# Nanobody design against a Bradyrhizobium histidine kinase

The site on this signal transduction histidine kinase from Bradyrhizobium sp. posed a mixed chemical problem. Its strands placed isoleucine and leucine side chains among polar and acidic ones, so a binder had to cover hydrophobic surface without stranding groups that need water or a hydrogen-bond partner.

Target sequence: MLVESVRDYAIFTMDRDGIITSWPAGAAAVFGWSEGEILGRSVDTTFVPEDVASGEPQKERERALLQGIAPNVREHLRKDGSRIFIHGSTQPLAGSGGIREFIKIGQDVTDPAGTAGLGRE

Starting nanobody (VHH): EVQLVESGGGVVQPGGSLRLSCAASGSISSILFMAWYRQAPGKQRELVALIISEDNTFSADSVKGRFTISRVNAKDTVYLQMNSLRPEDTALYYCYMYERRGGRSYEYWGQGTLVTVSS

Computed backbone of the complex, before any changes:
């Protein structure tokens, strides 16, 4: 195989403090965490350690609040410790009492893997 | 046991338009978002568009400006308006709904409706 990796979008939500509030199967496929493992945990878990140390997860949410959208083009961390490159964005979710959550949508673009495709090219 | 039923697929010439629709066969009370995905033969399934509310939507770069997702408030119905269709839009299009209810999450997929764009 031979093969392009199968890719999908990670789509998930988090509250204002970055605590994950929903985790559809696409997010599980991209990051390796099951819903049961990650609901209620910090989104920081999905960032590489150097970005956590620099405060990037919170800065991303702050940019989303200020500008309505924050680009998310950087390495992230899977459950198994491997690194993936995400191309996507974070947006605030409007609610009746103001913005209470964010939705993050990102495509894993790490894997040109050269396993190139389920067996070709 | 909710079923999603897509309709509106068909054969159309390049540059044409189609409108896909999807409705749930039962009631889904706590939908967090709805989406359309597509899968061309031999390719991986990809997100096309996602809607949380009529003011909060996302479209993949490949369809941005050409496809518009919308929903009917008060009903579990989602639409995809596809304009300026191209041969590379040929795919099986799937409706998707994600529900968060009572601390549990539920994903619903339709069976797909085929869109073919060819001269």
């Amino acid at each position: 195989m031979l093969v392009e990796s199968v890719r999908d979008y990670a789509i998930f939500t988090m509250d204002r403090d970055g605590i994950i509030t929903s985790w559809p199967a696409g997010a599980a496929a991209v990051f390796g965490w099951s819903e049961g493992e990650i609901l209620g945990r910090s989104v920081d878990t999905t960032f590489v350690p150097e970005d956590v140390a620099s405060g990037e997860p919170q800065k991303e949410r702050e940019r989303a609040l200020l500008q309505g959208i924050a680009p998310n083009v950087r390495e992230h961390l899977r459950k198994d410790g491997s690194r993936i490159f995400i191309h996507g964005s974070t947006q605030p979710l409007a609610g009746s009492g103001g913005i209470r959550e964010f939705i993050k949508i990102g495509q894993d673009v790490t894997d040109p893997a050269g396993t190139a495709g389920l067996g070709r090219e | 046991e909710v079923q999603l039923v897509e309709s509106g697929g068909g054969v159309v010439q390049p540059g044409g338009s189609l409108r896909l629709s999807c409705a749930a066969s039962g009631s889904i009370s706590s939908i967090l978002f709805m989406a359309w995905y597509r899968q061309a033969p031999g390719k991986q399934r990809e997100l096309v568009a996602l809607i949380i509310s009529e003011d909060n939507t996302f479209s993949a770069d490949s369809v941005k400006g050409r496809f518009t997702i919308s929903r009917v408030n008060a009903k579990d119905t989602v639409y995809l308006q596809m304009n300026s269709l191209r041969p590379e839009d040929t795919a099986l299009y799937y409706c998707y709904m994600y529900e968060r209810r009572g601390g549990r999450s539920y994903e619903y997929w339709g069976q797909g409706t085929l869109v073919t764009v060819s001269s």

All structures and effects on binding were computed by a predictive model, not measured. Numbering runs sequentially along each chain, and residues belong to the nanobody unless marked as the target's. The parent sequence is the best design at each point.

## Variant 1

Leu32Ile greatly reduced predicted binding. In CDR1, Leu32 had only grazed target Thr13 and Ser22. The variant could not be placed reliably, and such faint contacts did not explain the loss.

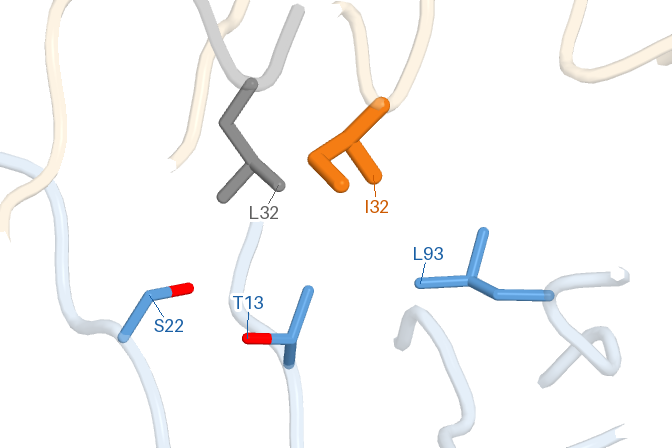
Leu32Ile is shown with the old side chain in gray, the new in orange, and target Thr13, Ser22 and Leu93 in blue. Only one of the repeated predictions is pictured each time, with dashes for its possible hydrogen bonds; a bond that most other predictions lack is treated as absent in the text.

## Variant 2

Phe33Ile, Asn56Glu and Ser105Ile gave a large predicted loss, with no dependable binding geometry. Phe33 in CDR1 had rested on target Ile11 and Pro24, while the other two residues made only marginal contacts. Losing the broad ring may have uncovered hydrophobic surface, but its effect was not isolated.

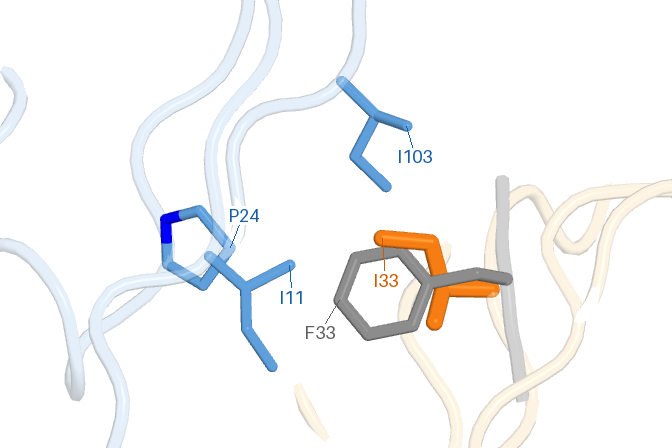
Phe33Ile is overlaid on the parent's pose beside target Ile11, Pro24 and Ile103.

## Variant 3

With Glu54Thr, Asn56Ser and Ser105Thr, predicted binding improved, and all three entered the parent sequence. In CDR2, Thr54 packed against target Leu93, where glutamate had lacked a steady partner. Light contacts became hydrogen bonds from Ser56 to target Gln91 and from Thr105, in CDR3, to target Glu35. Short hydroxyl side chains plausibly suited this mix of polar and nonpolar groups.

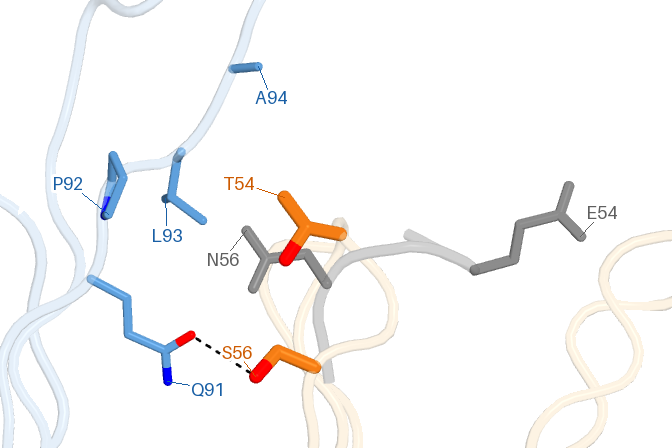
Asn56Ser and Glu54Thr appear with target Gln91, Pro92, Leu93 and Ala94.

## Variant 4

Leu50Val, Ser56Thr and Tyr98Trp sharply reduced predicted binding. The shorter Val50 in CDR2 lost leucine's packing on target Ile11 and Ile105, and Thr56 lost the hydrogen bond to target Gln91. In CDR3, Trp98 added contact with target Thr13 but gave up tyrosine's bond to the backbone of target Trp23. The larger ring apparently could not make up for these losses.

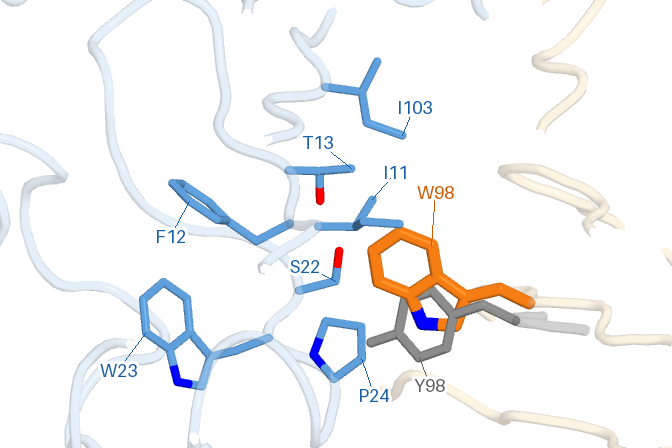
Tyr98Trp is shown among target residues including Thr13, Ser22, Trp23 and Pro24.

## Variant 5

Thr54Phe, Phe58Met and Glu107Val produced a large predicted loss and an uncertain pose. Thr54 had contacted target Leu93, and Phe58 in CDR2 had met target Tyr9. Glu107 in CDR3 had lain against target Pro24 and hydrogen-bonded to the backbone of target Ala25. A valine side chain cannot make that bond, one possible cause among several.

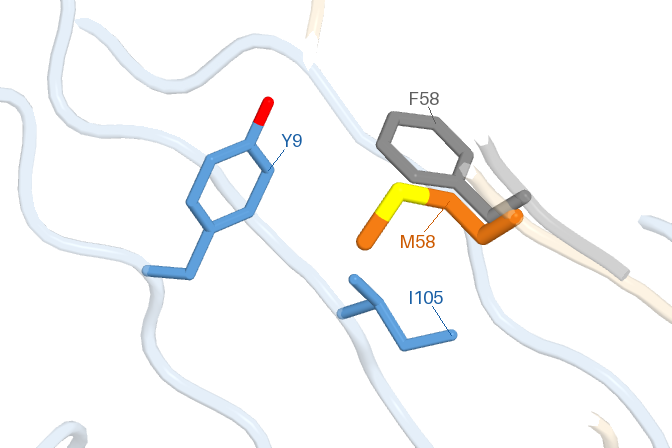
Phe58Met appears beside target Tyr9 and Ile105.

## Variant 6

The reversion Ser56Asn strongly reduced predicted binding. Asparagine lay against target Gln91 and bonded to the backbone of target Pro92, replacing serine's hydrogen bond to Gln91. This single change showed that serine mattered in this parent, and suggested that the two bonds were not interchangeable.

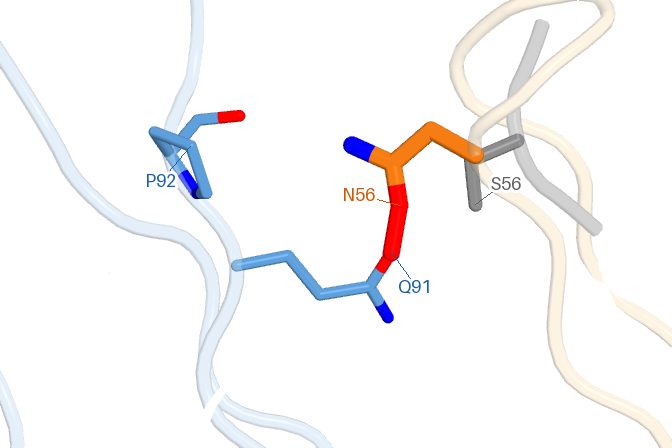
Ser56Asn is shown with target Gln91 and Pro92.

## Variant 7

Leu32Ile, tried again, improved predicted binding and was carried forward. Leucine had brushed target Ser22, whereas isoleucine also lightly reached target Thr13 and Ile103, too little to explain the gain fully. Since the same change had caused a large loss in variant 1, its effect evidently depended on the changes acquired in variant 3.

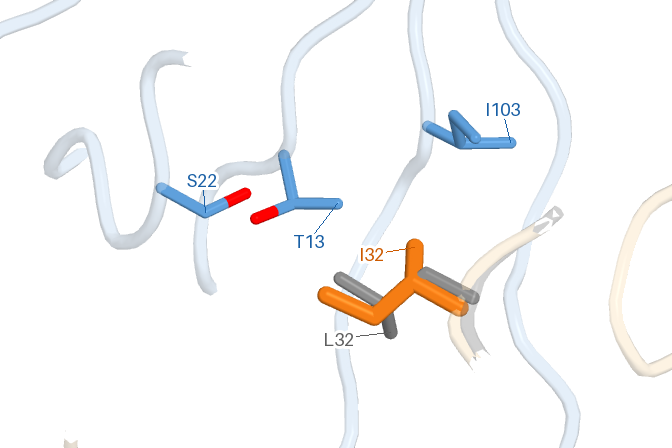
Leu32Ile appears with target Thr13, Ser22 and Ile103.

## Variant 8

After Ser53Gly, Thr54Lys and Tyr96Ile, predicted binding fell steeply, and no reliable complex emerged. Ser53 and Thr54 had sat loosely near target Leu93, and Tyr96 in CDR3 had skimmed target Pro24. A more flexible CDR2 or a charge beside the target leucine may have been responsible.

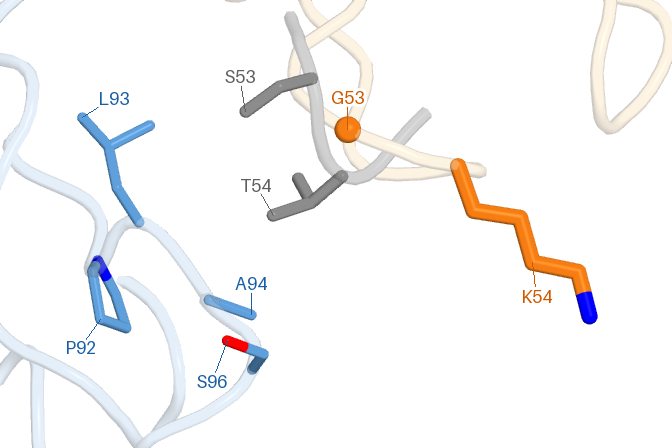
Thr54Lys and Ser53Gly are shown near target Pro92, Leu93 and Ala94.

## Variant 9

Ser56Leu caused a large predicted loss and left the nanobody's placement uncertain. Leucine has no hydroxyl to maintain serine's hydrogen bond to target Gln91, and its nonpolar bulk probably suited that amide poorly.

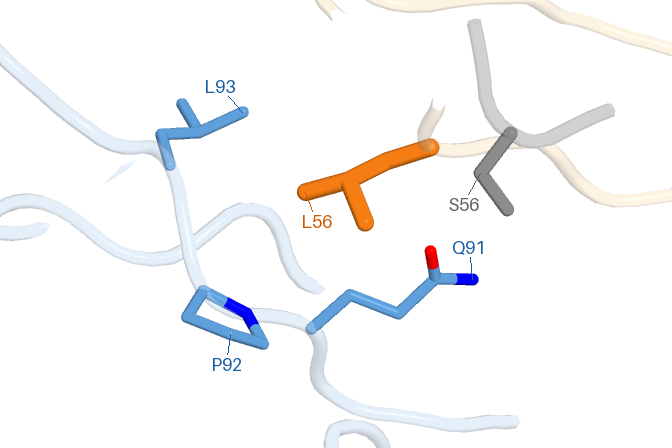
Ser56Leu appears beside target Gln91, Pro92 and Leu93.

## Variant 10

Phe58Ile, Tyr96Phe and Thr105Glu greatly reduced predicted binding. Position 58 moved from target Tyr9 to target Ile105, and position 96 lost its faint contact with target Pro24. Glu105 packed against target Ser22 but brought a negative charge close to target Glu35, making repulsion a likely contributor. New packing between Trp109 and target Val6 did not compensate.

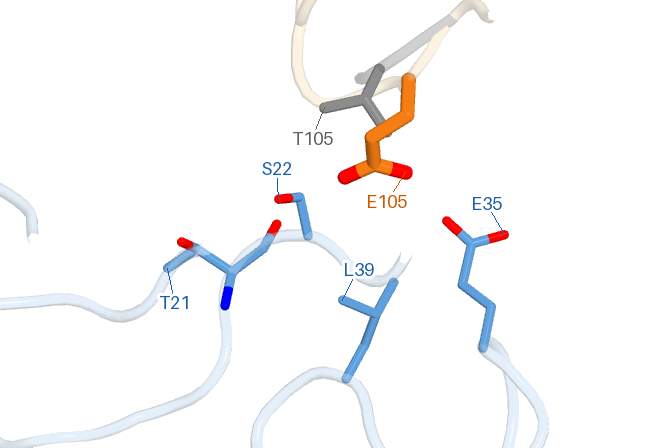
Thr105Glu is shown with target Thr21, Ser22, Glu35 and Leu39.

## Variant 11

Phe58Pro, Tyr98Leu and Tyr106Val left predicted binding essentially unchanged, so the parent sequence was retained. Pro58 traded packing on target Tyr9 for slight contact with target Gln91 and Ile105. Leu98 kept target Pro24 but lost target Ser22 and the backbone bond to target Trp23. Position 106 had no steady partner before or after. The pose shifted and Phe33 gained target Ile103, perhaps offsetting the losses.

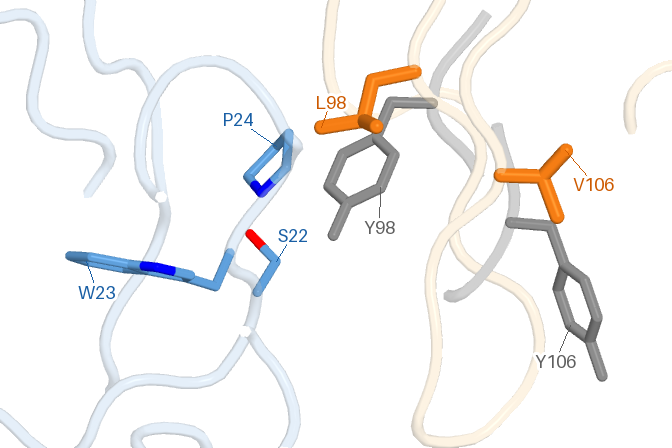
Tyr98Leu and Tyr106Val appear with target Ser22, Trp23 and Pro24.

## Variant 12

Ile52Val, Tyr96Lys and Tyr98Glu led to a large predicted loss. Val52 in CDR2 preserved packing on target Leu93 and Ile103, while Lys96 made no lasting contact. Glu98 lost tyrosine's packing and backbone bond and only grazed target Pro24, whose nonpolar ring was probably a poor match for a carboxylate. Contacts gained by Phe33, Gln44 and Thr54 did not rescue the variant.

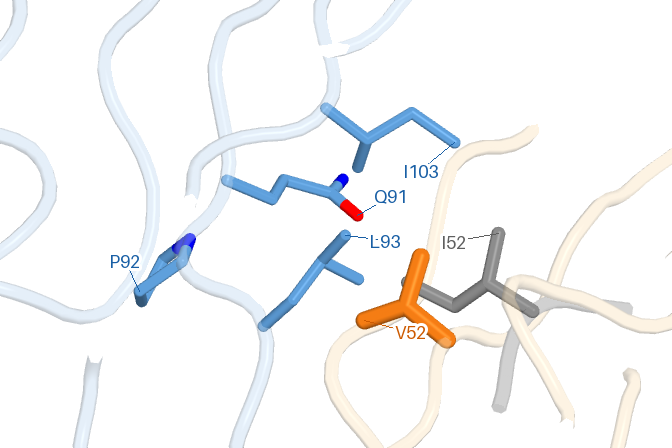
Ile52Val is shown near target Gln91, Pro92, Leu93 and Ile103.

## Variant 13

With Phe33Glu, Leu50Gln and Arg100Lys, predicted binding was much reduced and the model found no convincing arrangement. Phe33 and Leu50 had both covered target Ile11, so polar replacements likely disrupted a hydrophobic cluster. Arg100 in CDR3 had bonded to target Thr13 and formed a salt bridge with target Glu101. Lysine kept the charge but not arginine's hydrogen-bonding geometry.

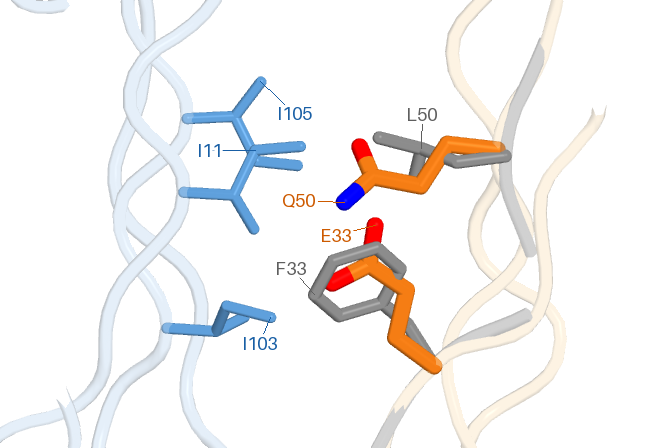
Leu50Gln and Phe33Glu are overlaid on the parent's pose near target Ile11, Ile103 and Ile105.

## Variant 14

Asp55Gly, Phe58Pro and Tyr98Leu gave a predicted gain and joined the parent sequence. Pro58 packed against target Ile105 instead of target Tyr9, and Leu98 kept only target Pro24 among tyrosine's partners. Phe33, Thr54 and Thr105 gained packing on target Ile103, Leu93 and Ser22, respectively.

This design differed from variant 11 only in having Gly55 and retaining Tyr106. Position 55 made no steady target contact, so glycine may have acted indirectly by letting CDR2 settle, although keeping Tyr106 could also have mattered.

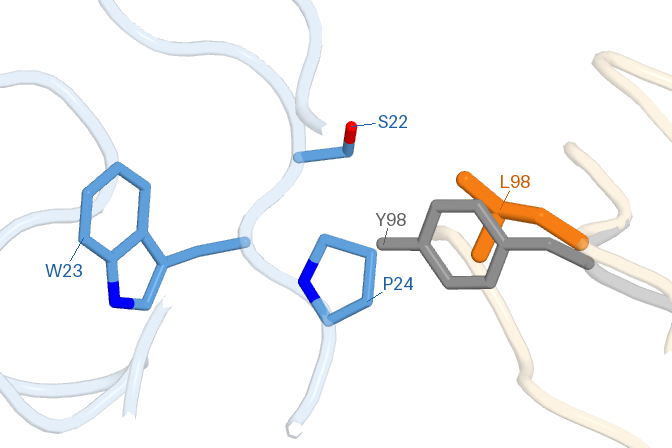
Tyr98Leu appears beside target Ser22, Trp23 and Pro24.

## Variant 15

Leu50Gln, Pro58Leu and Ser59Pro reduced predicted binding severely. Gln50 exchanged packing on target Ile11 for a hydrogen bond to target Gln91, Leu58 moved from target Ile105 to target Ile69, and position 59 remained without a partner. The shifted pose gave Ile32, Phe33 and Tyr37 new contacts but separated Ile52 from target Ile103. The earlier hydrophobic arrangement seemed to be the better fit.

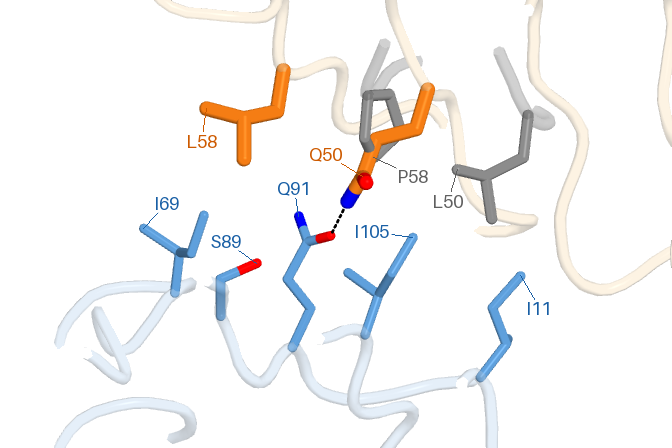
Leu50Gln and Pro58Leu are shown with target Ile11, Ile69, Gln91 and Ile105.

## Variant 16

Ser56Leu, repeated in the newer parent, again gave a large predicted loss. Leucine merely brushed target Gln91 where serine had hydrogen-bonded, supporting the inference from variant 9. A new bond from framework Gln44 to target Arg7 was not enough to offset this.

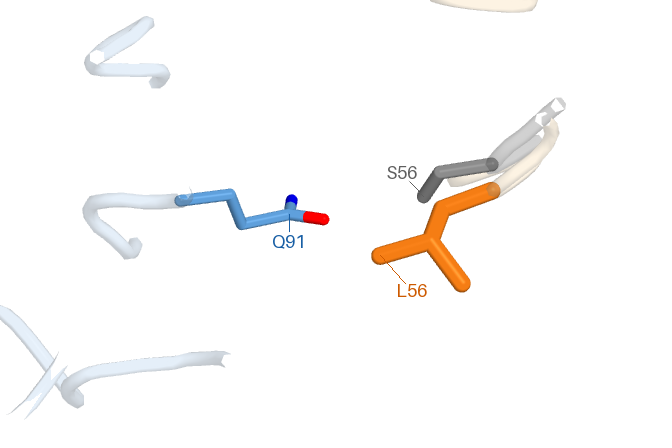
Ser56Leu appears next to target Gln91.

## Variant 17

Phe33Val, Pro58Trp and Glu107Met sharply reduced predicted binding, leaving no trustworthy pose. Valine offered less surface for target Ile11 and Ile103, and tryptophan may have been too large for proline's place on target Ile105. Methionine was unlikely to preserve glutamate's bond to the backbone of target Ala25. Any of these could have contributed.

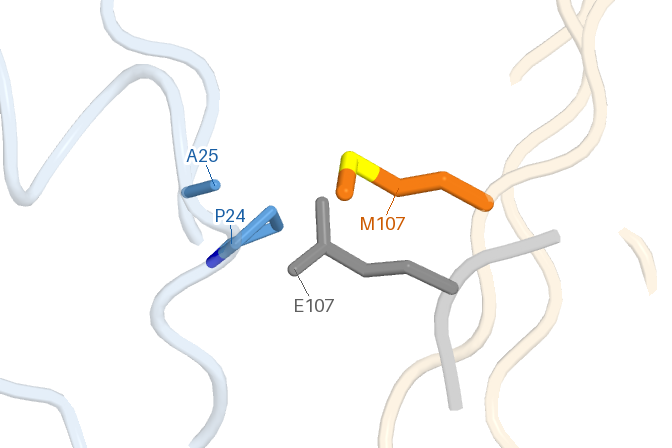
Glu107Met is shown with target Pro24 and Ala25.

## Variant 18

Tyr96His, Leu98Thr and Arg100Ser resulted in a large predicted loss. Position 96 lost its light touch on target Pro24, while Thr98 still packed there. Ser100 only skimmed target Thr21 and Ser22, and the loss of arginine's salt bridge to target Glu101 was a plausible cause. Thr105 exchanged target Ser22 for contacts with target Trp23, Pro24 and Glu35, without making up the difference.

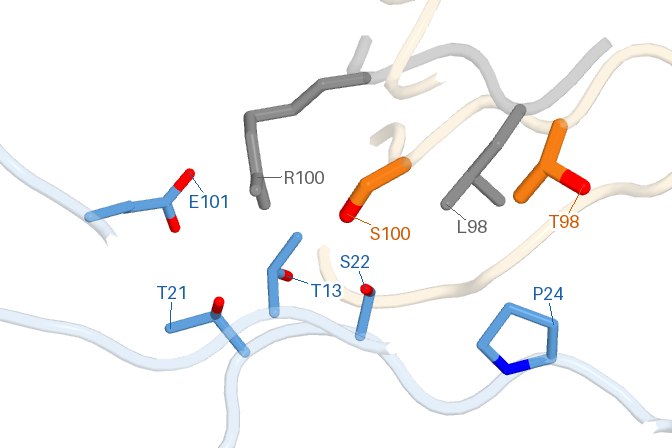
Arg100Ser and Leu98Thr appear with target Thr21, Ser22, Pro24 and Glu101.

## Final design and target preferences

Variant 14 was the best design, with predicted binding greatly improved over the start and a confidently modelled interface. It carried Leu32Ile, Glu54Thr, Asp55Gly, Asn56Ser, Phe58Pro, Tyr98Leu and Ser105Thr.

Final sequence: EVQLVESGGGVVQPGGSLRLSCAASGSISSIIFMAWYRQAPGKQRELVALIISTGSTPSADSVKGRFTISRVNAKDTVYLQMNSLRPEDTALYYCYMLERRGGRTYEYWGQGTLVTVSS

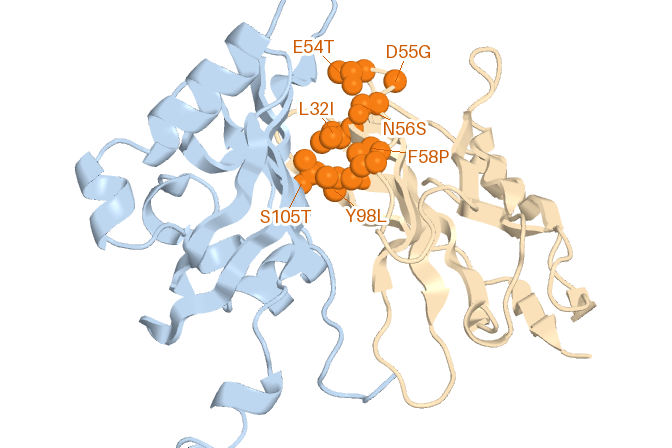
The final complex is shown with the target in pale blue, the nanobody in pale orange, and side chains that differ from the start as orange spheres.

The predictions favored hydrophobic cover for the target's strands: Phe33, Leu50 and Ile52 over target Ile11 and Ile103, flanked by compact Thr54 on target Leu93 and Pro58 on target Ile105. On the target's loops, framework Leu47 covered target Tyr9, and either leucine or tyrosine at position 98 suited target Pro24.

Among polar contacts, the clearest preference was for a small serine at position 56 bonding to target Gln91, since asparagine and leucine each caused large predicted losses alone. The models also favored positive Arg100 opposite target Glu101, Glu107 bonding to the backbone of target Ala25, and neutral Thr105 by target Ser22.

Combined changes argued, less directly, against smaller or polar residues at positions 33 and 50, acidic residues facing target Pro24 or Glu35, and removing the salt bridge. Isoleucine at position 32 was favored only once Thr54, Ser56 and Thr105 were present, so its predicted benefit should not be assumed in other backgrounds.